# Design review of a nanobody against FliS

The target was the flagellar secretion chaperone FliS from Litorivicinus lipolyticus.

Target sequence: MTQTNDSGVAHVTGTLAAKAYSNVNVSSQSGASKSRLILMLLDGALARMGAGEAAIQRKDFEAKATNLTRAMDITLALKASLDMESGGKLARNLKNVYDFVERTLLLVIARNDLEKLAQCRLHLNTIREGWVTVVDSELNPG

Starting nanobody, numbered sequentially rather than by an antibody scheme: QVQLVETGGGLVQPGGSLRLSCTASGFTFSKNLMTWYRQAPGKQRELVAVISPSGRRTNYTDSVRGRFTISRDNTKNMVYLQMNSLKPEDTAVYYCNVNATDSWGQGTQVTVSS

Here is the predicted structure of the unmutated complex.
């Protein structure tokens, strides 16, 4: 099923997204799709990283730890929801990115390393942009 | 009021091992990230190791990776640093810290000398 480069998370299709998170359950009464749930988690993690960045800049160490620890928790939830059995290369690539983010956020907290935080945000935003495309396709089917 | 007490330091020969302990109080230990730092004479304090609140994720500065292991016991409010294959350049005062804040304990001296 591989159509593009082996390391990318940038070209997510609806079929690939569904397989990567095939075991995620969404209540039909919530009105949310699986893809929207994943996008909300990605947005949440990115928002927490932004708040963590601002906290580092103003030397608010408690807010830094609170927000970046929450970002790690959200990233763990994204990773734990992956279907590694049927999700193929995309699931494997997503896991690698989430592992990198979790490991790196520990160092960001310990060292106030804004450059490493920016790397984490860049990687998650790449994934997010893919999921925006998937969600848009679900809202505007052909 | 955060209180951090480091113990377990001492004099050890190169290649030897030590296990440092840190007792923490004044905060909800299990919800907080813990770190070990060290400071050699005339140098700035540097990160040694970090461990997530649950203990599932760790990271280390490159000079100690593979030789040092950080761990925690959330039932006892303790964080540990197992130091193996010690080298003279590991000689320093070692400090634990919570969420990398400015609250410090007295530290514990580790001296690696033949």
């Amino acid at each position: 099923m591989t159509q593009t480069n082996d390391s990318g998370v940038a070209h997510v299709t609806g079929t690939l997204a569904a397989k990567a998170y095939s075991n995620v359950n969404v209540s039909s009464q919530s009105g949310a799709s699986k893809s929207r749930l994943i996008l909300m988690l990605l947005d949440g993690a990115l928002a927490r990283m932004g708040a963590g960045e601002a906290a580092i800049q103003r030397k608010d160490f408690e807010a830094k730890a609170t927000n970046l620890t929450r970002a790690m928790d959200i990233t763990l939830a994204l990773k734990a929801s992956l279907d590694m059995e049927s999700g193929g290369k995309l699931a494997r690539n997503l896991k690698n990115v989430y592992d990198f983010v979790e490991r790196t956020l520990l160092l960001v907290i310990a060292r106030n390393d804004l450059e490493k935080l920016a790397q984490c945000r860049l990687h998650l935003n790449t994934i997010r942009e893919g999921w925006v495309t998937v969600v848009d396709s679900e809202l505007n089917p052909g | 009021q955060v209180q951090l007490v480091e113990t377990g330091g001492g004099l050890v020969q190169p290649g030897g091992s030590l296990r440092l302990s840190c007792t923490a109080s004044g905060f909800t230990f299990s919800k907080n990230l813990m770190t070990w730092y060290r400071q050699a004479p005339g140098k700035q304090r540097e990160l040694v190791a970090v461990i997530s609140p649950s203990g599932r994720r760790t990271n280390y500065t490159d000079s100690v990776r593979g030789r040092f292991t950080i761990s925690r016991d959330n039932t006892k409010n303790m964080v540990y640093l197992q130091m193996n294959s010690l080298k003279p350049e590991d000689t320093a005062v070692y400090y634990c810290n919570v969420n990398a804040t400015d609250s410090w304990g007295q530290g514990t001296q580790v001296t690696v000398s033949s």

All structures and outcomes here are computed predictions about the interface, and none was measured experimentally.

## CDR2 and CDR3 against the target helices

Trial 1, R56F/T58L, was predicted to be advantageous and became the parent sequence, the design on which further mutations were made. In the binder's CDR2, neither Arg56 nor Phe56 held a steady contact with FliS, and Leu58 only grazed target Leu106, as threonine had. The contacts did not explain the gain.

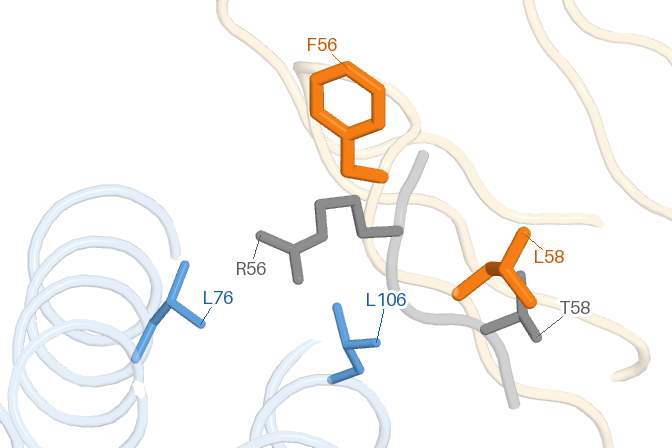
R56F/T58L near target Leu76 and Leu106, with old side chains in gray, new ones in orange and target residues in blue. The close-ups each come from a single predicted structure, whose polar contacts are dashed; the text follows the consensus of the predictions, so the two can differ.

In trial 2, the CDR3 pair N99Q/A100P was predicted to be advantageous and was kept. Binder Asn99 had touched target Ala65 and made a backbone hydrogen bond with Lys64; glutamine retained a hydrogen bond to that lysine. Binder Ala100 had rested on target Ala110, whereas proline lay against Phe61, Glu62 and Ala65. Its rigid ring may have steadied the loop on this patch, though the mutations were not tested separately.

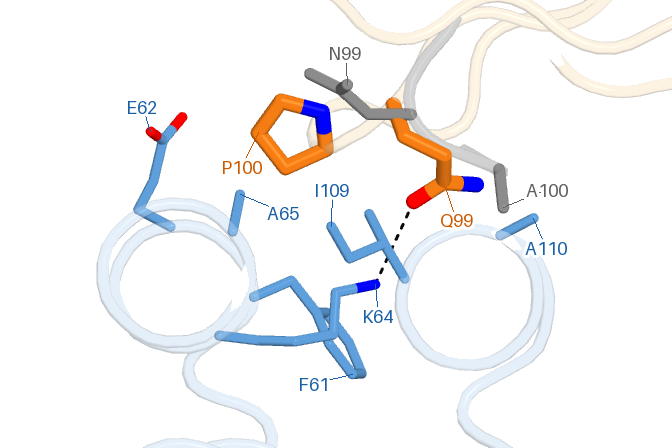
N99Q/A100P with target Phe61, Glu62, Lys64 and Ala65, the old binder laid onto the new pose.

V50I/R57I/L58S, in trial 3, was predicted to be advantageous and entered the parent sequence. Binder Ile57 gave up arginine's salt bridge to target Glu102 but lay across Glu102, Arg103 and Leu106, suggesting that a branched hydrophobic side chain suited the leucine and the carbon stems of its charged neighbours. Binder position 50 still met target Leu106, and position 58 stayed peripheral. Binder Pro53 and Asn59 gained contact with target Thr69 and Leu106 respectively, while the hydrogen bond to target Lys64 disappeared.

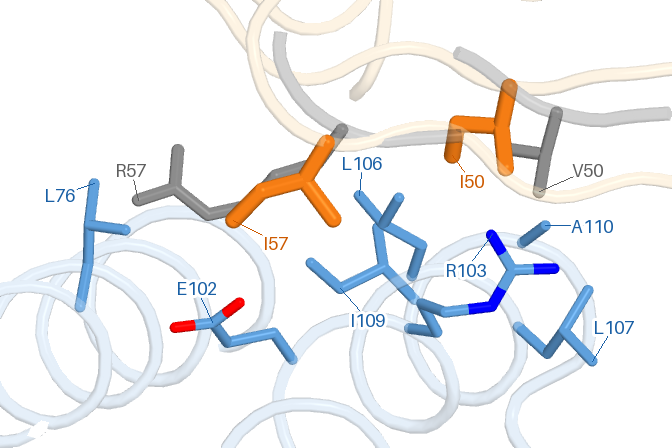
V50I/R57I beside target Glu102, Arg103 and Leu106.

## The Phe61 patch and the Leu106 helix of FliS

Trial 4 introduced L33S/P100L, which was predicted to be damaging and was dropped. Binder Leu33 in CDR1 had leaned on target Ile109, which the small, polar serine hardly reached. Binder Leu100 kept proline's contact with target Glu62 but not Phe61, and framework Thr61 lost its hydrogen bond to target Arg111. Reduced hydrophobic contact at either mutated site could have been responsible.

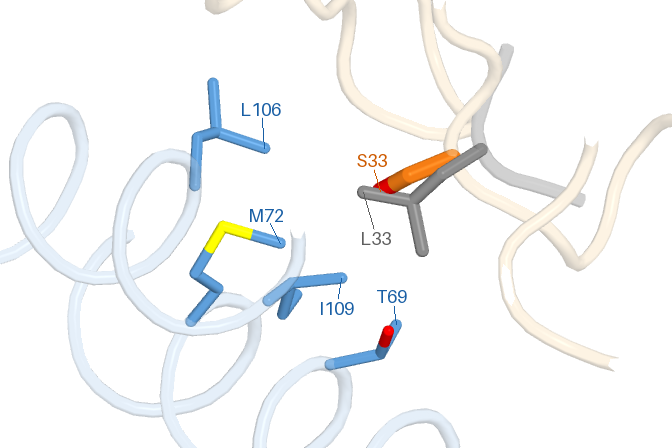
L33S among target Thr69, Met72, Leu106 and Ile109.

For trial 5, S52V/N59R/P100T, the predicted effect was severely damaging, so the parent sequence stood. Binder Asn59 had hydrogen-bonded to the backbone of target Arg103 while touching Arg103, Leu106 and Leu107. In a shifted pose, the much longer arginine instead reached target Thr69 and formed a salt bridge with Asp73. Binder Val52 met target Glu62 and Ala65, but binder Thr100 had no steady partner. The new contacts apparently did not compensate for those lost.

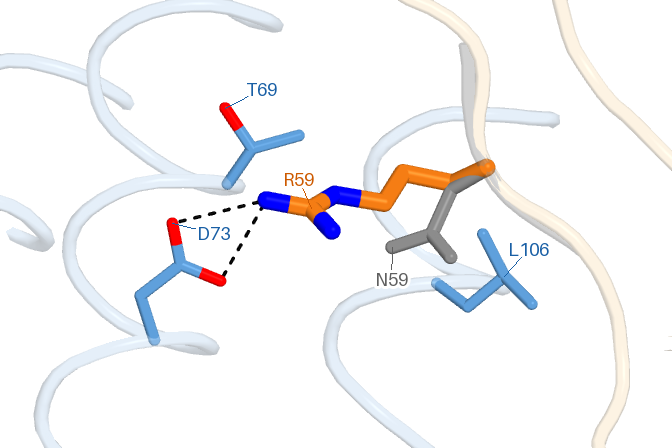
N59R with target Thr69, Asp73 and Leu106, the old binder laid onto the new pose.

Trial 6, I57N/Q99R/P100A, was predicted to be strongly damaging and was discarded. The variant could not be placed reliably on FliS, leaving its contacts unknown. It removed both the binder isoleucine on target Leu106 and the proline on target Phe61, plausibly weakening both loops' hold at once.

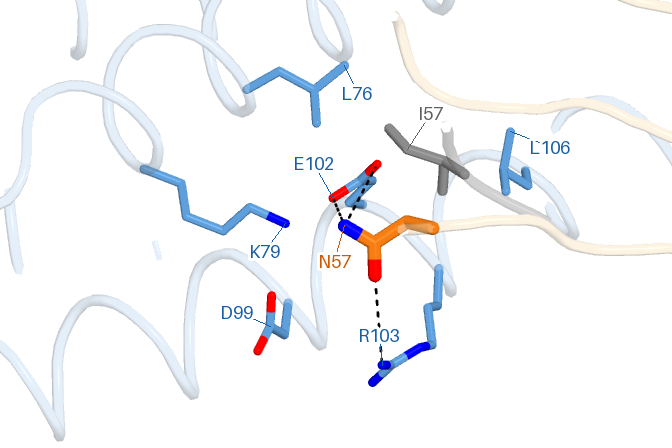
I57N near target Glu102, Arg103 and Leu106.

The mutations of trial 7, P53Y/I57D/P100Y, were predicted to be highly damaging and were not kept. No dependable binding pose emerged. In the parent arrangement, binder Asp57 would have brought a negative charge beside target Glu102, while bulky tyrosines would have replaced compact prolines at target Thr69 and Phe61. Either repulsion or crowding may have contributed.

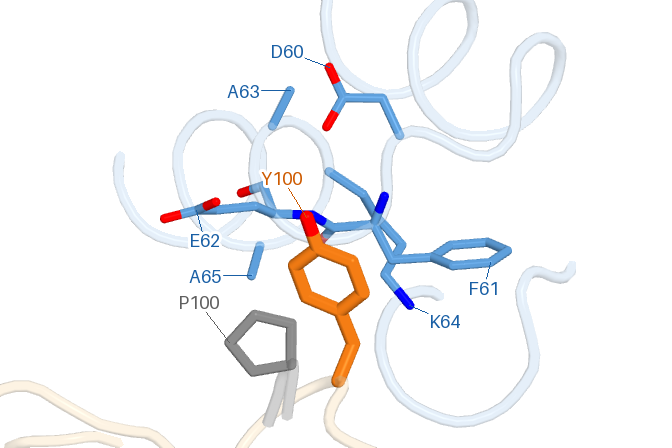
P100Y with target Phe61, Glu62 and Ala65, the variant laid onto the earlier design's pose.

In trial 8, I50Y/P53R was predicted to be severely damaging and was set aside. Binder Ile50 and Pro53 had sat against target Leu106 and Thr69 respectively, but the variant's position was uncertain. Both replacements were larger and more polar, and there may have been too little room for them.

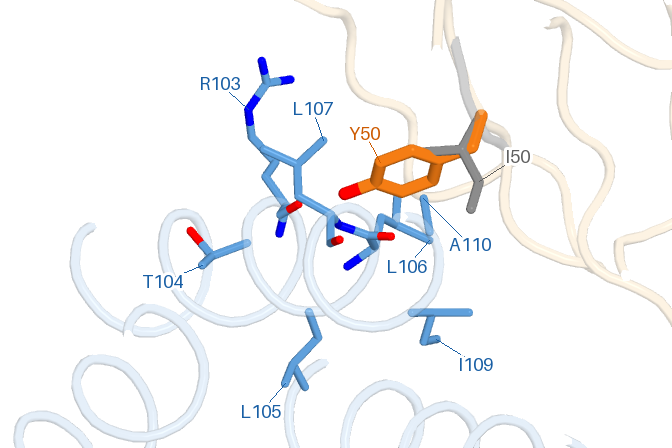
I50Y with target Leu106, Leu107 and Ala110, the variant laid onto the earlier design's pose.

Trial 9 restored starting residues through I50V/Q99N, a reversal that was predicted to be strongly damaging and was not adopted. Binder Val50 still touched target Leu106, and binder Asn99 hydrogen-bonded to target Lys64, which glutamine had only skimmed. Elsewhere, binder Asn59 lost target Leu106 and binder Thr61 lost its bond to target Arg111. The shorter side chains may have altered how the binder sat, though these changes only partly explained so large a penalty.

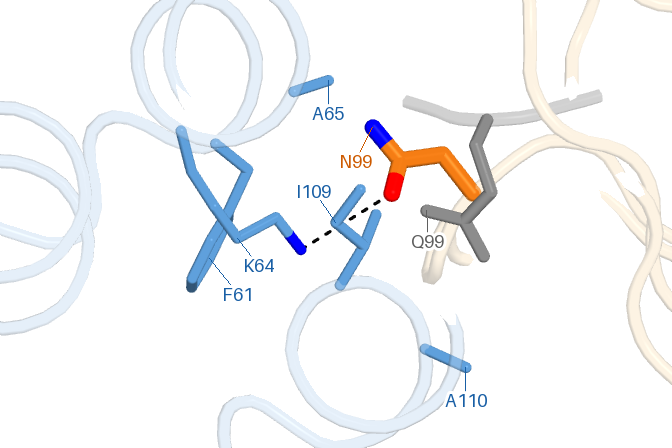
Q99N beside target Phe61, Lys64 and Ile109.

## The rim of the interface

S52A/P53L, tested in trial 10, was predicted to be highly damaging and left the parent sequence unchanged. Binder position 52 remained at the fringe of target Met72 and Leu106, while binder Leu53 only brushed target Thr69, where proline had rested. Losing proline's backbone constraint or serine's hydroxyl may have disturbed the CDR2 turn.

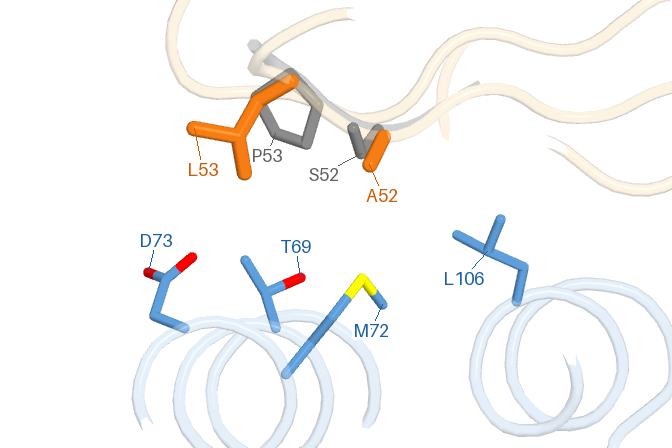
S52A/P53L near target Thr69, Met72 and Leu106.

Trial 11 combined S52W/S58E, which was predicted to be severely damaging and was rejected. Both binder serines had made only glancing contact around target Leu106, yet the variant had no trustworthy pose. Tryptophan's bulk, or glutamate's charge near target Glu102, offered possible explanations: a lightly engaged position need not accept any side chain.

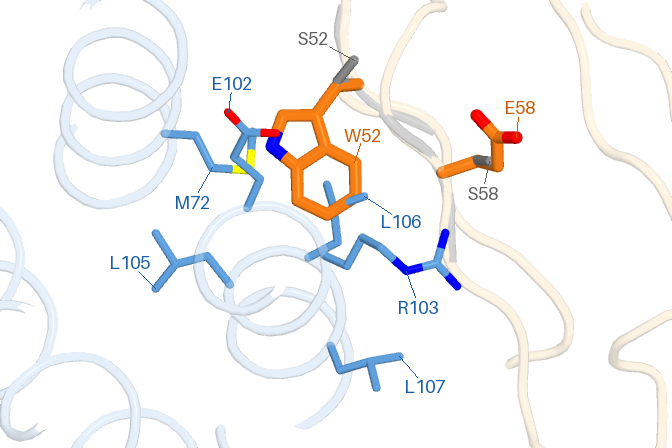
S52W/S58E with target Met72, Glu102 and Leu106, the variant laid onto the earlier design's pose.

In trial 12, N32S/D102V was predicted to be advantageous, and both mutations joined the parent sequence. Binder positions 32 in CDR1 and 102 in CDR3 had no persistent target contact before or after. An indirect effect on loop shape or net charge was possible, but the contacts gave no explanation.

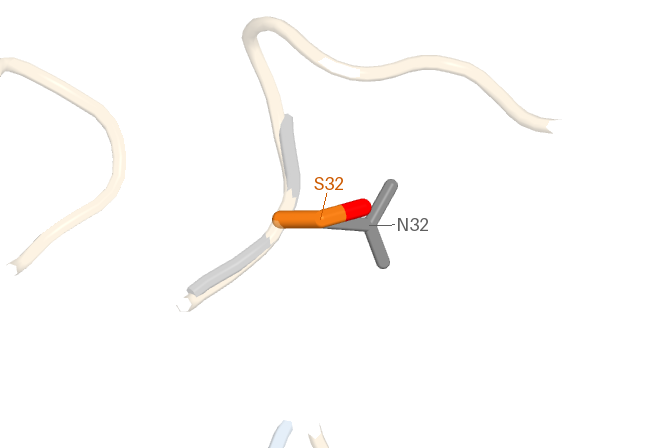
N32S, with no target residue close enough to be drawn.

## Binder side chains around target Arg103, Leu106 and Lys64

Trial 13, I57S/N59R, was predicted to be strongly damaging and was dropped. Together, binder Ile57 and Asn59 had covered target Glu102, Arg103, Leu106 and Leu107; without them, no reliable placement was found. Serine probably offered too little nonpolar surface, and arginine may have fitted poorly beside target Arg103.

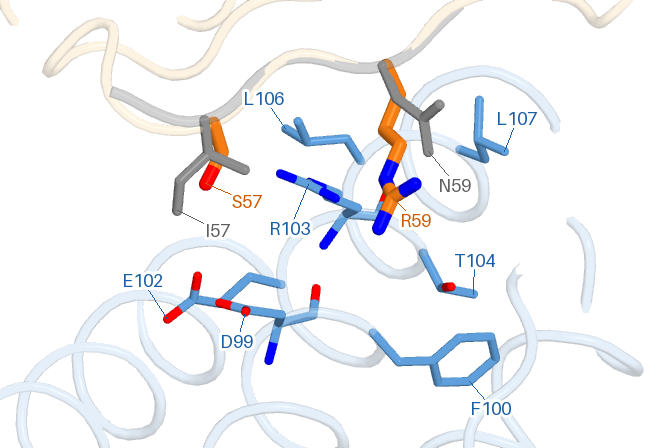
I57S/N59R with target Glu102, Arg103, Leu106 and Leu107, the variant laid onto the earlier design's pose.

With I50Y/P100E in trial 14, the predicted effect was severely damaging, and the parent sequence was retained. The new contacts could not be assigned with confidence. Binder Glu100 would have put an acid where proline met target Phe61 and Glu62, inviting repulsion, and binder Tyr50 may have crowded target Leu106.

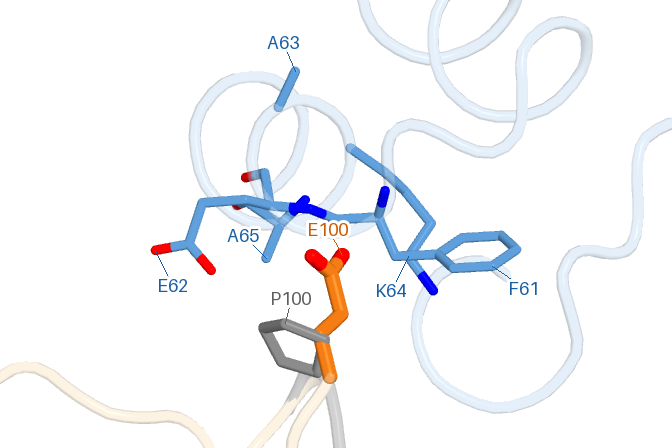
P100E with target Phe61, Glu62 and Lys64, the variant laid onto the earlier design's pose.

Trial 15 made I50V/I57L/N59V, a set that was predicted to be highly damaging and went no further. Binder Val50 stayed on target Leu106, but binder Leu57 held only target Glu102. Binder Val59 touched target Leu106 and Leu107, yet had no side-chain amide to bond with the Arg103 backbone. This suggested that the helix called for particular shapes and a polar partner as well as hydrophobicity.

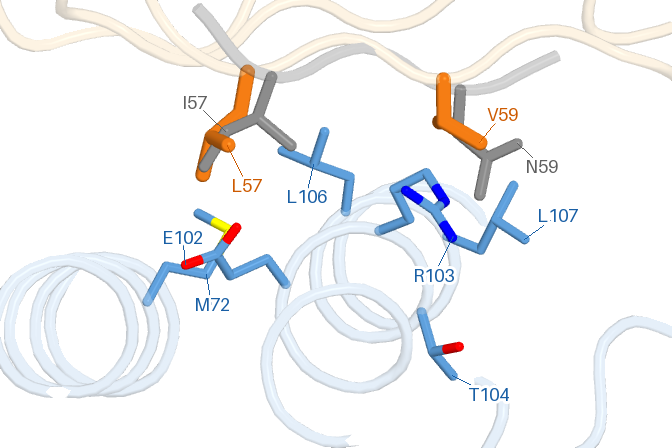
I57L/N59V against target Glu102, Arg103, Leu106 and Leu107.

I57F/S58E was predicted to be damaging in trial 16 and was not carried forward. Binder Phe57 kept target Glu102 and Leu106 and reached Met72 and Leu76, but lost Arg103. Binder Phe56 also gained target Leu76, while binder Glu58 stayed marginal. The broader hydrophobic contact brought no net benefit, though the glutamate's charge could have been at fault as easily as the ring.

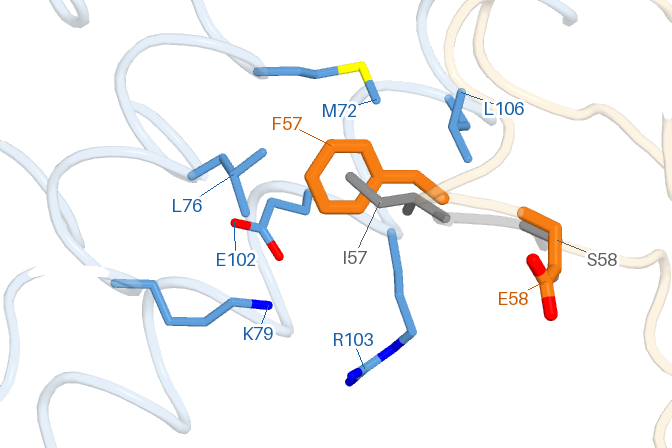
I57F/S58E among target Met72, Leu76, Glu102, Arg103 and Leu106.

In trial 17, I50L/N59S/Q99D was predicted to be strongly damaging and was discarded. The pose shifted, with binder Leu50 still on target Leu106. Where binder Gln99 had lain against target Ile109, aspartate touched Phe61, formed a salt bridge with Lys64 and hydrogen-bonded to Asn112. However, binder Ser59 lacked the bond to the target Arg103 backbone, and binder Ile57 came away from target Glu102 and Arg103. The losses in CDR2 appeared to outweigh the gains in CDR3.

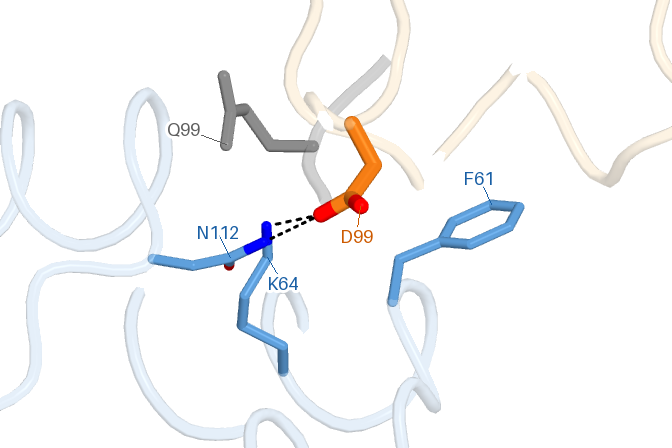
Q99D with target Phe61, Lys64 and Asn112, the old binder laid onto the new pose.

## The whole interface

The best design came from trial 12 and carried N32S/V50I/R56F/R57I/T58S/N99Q/A100P/D102V. It was predicted to be far better than the start, with a confidently modelled interface.

Final sequence: QVQLVETGGGLVQPGGSLRLSCTASGFTFSKSLMTWYRQAPGKQRELVAIISPSGFISNYTDSVRGRFTISRDNTKNMVYLQMNSLKPEDTAVYYCNVQPTVSWGQGTQVTVSS

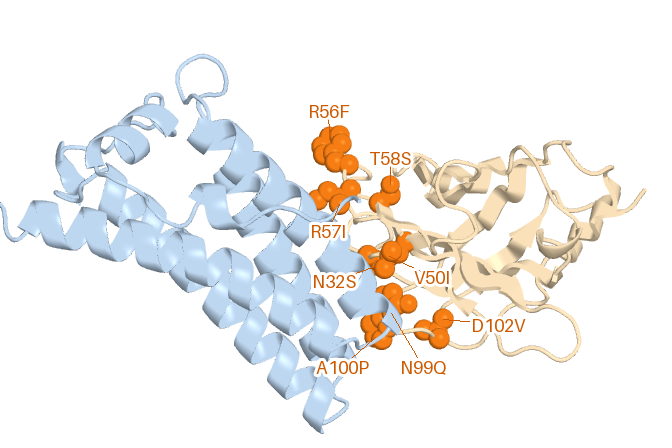
The final complex, with the target in pale blue, the binder in pale orange and side chains that differ from the start as orange spheres.

The predictions favored a binder centred on the FliS helix from Glu102 to Arg111. Target Leu106 was best served by isoleucines at binder positions 50 and 57, together with binder Asn59, whose short amide could bond to the target Arg103 backbone. Further along, binder Leu33 and Gln99 covered target Ile109, framework Leu47 met target Ala110 and Arg111, and framework Thr61 hydrogen-bonded to that arginine. Compact prolines completed the interface, binder Pro53 on target Thr69 and binder Pro100 on target Phe61 and Glu62, with small serines retained at binder positions 52 and 58.

The predictions disfavored designs with bulky aromatics at binder positions 50, 52, 53 or 100, acids facing target Glu62 or Glu102, or any tested replacement of binder Ile57, Asn59 or either proline. New salt bridges did not rescue a displaced pose. Because every trial combined mutations, these preferences were inferred from combinations, and they pointed toward close-fitting, uncharged side chains that preserved CDR2's seat on target Leu106.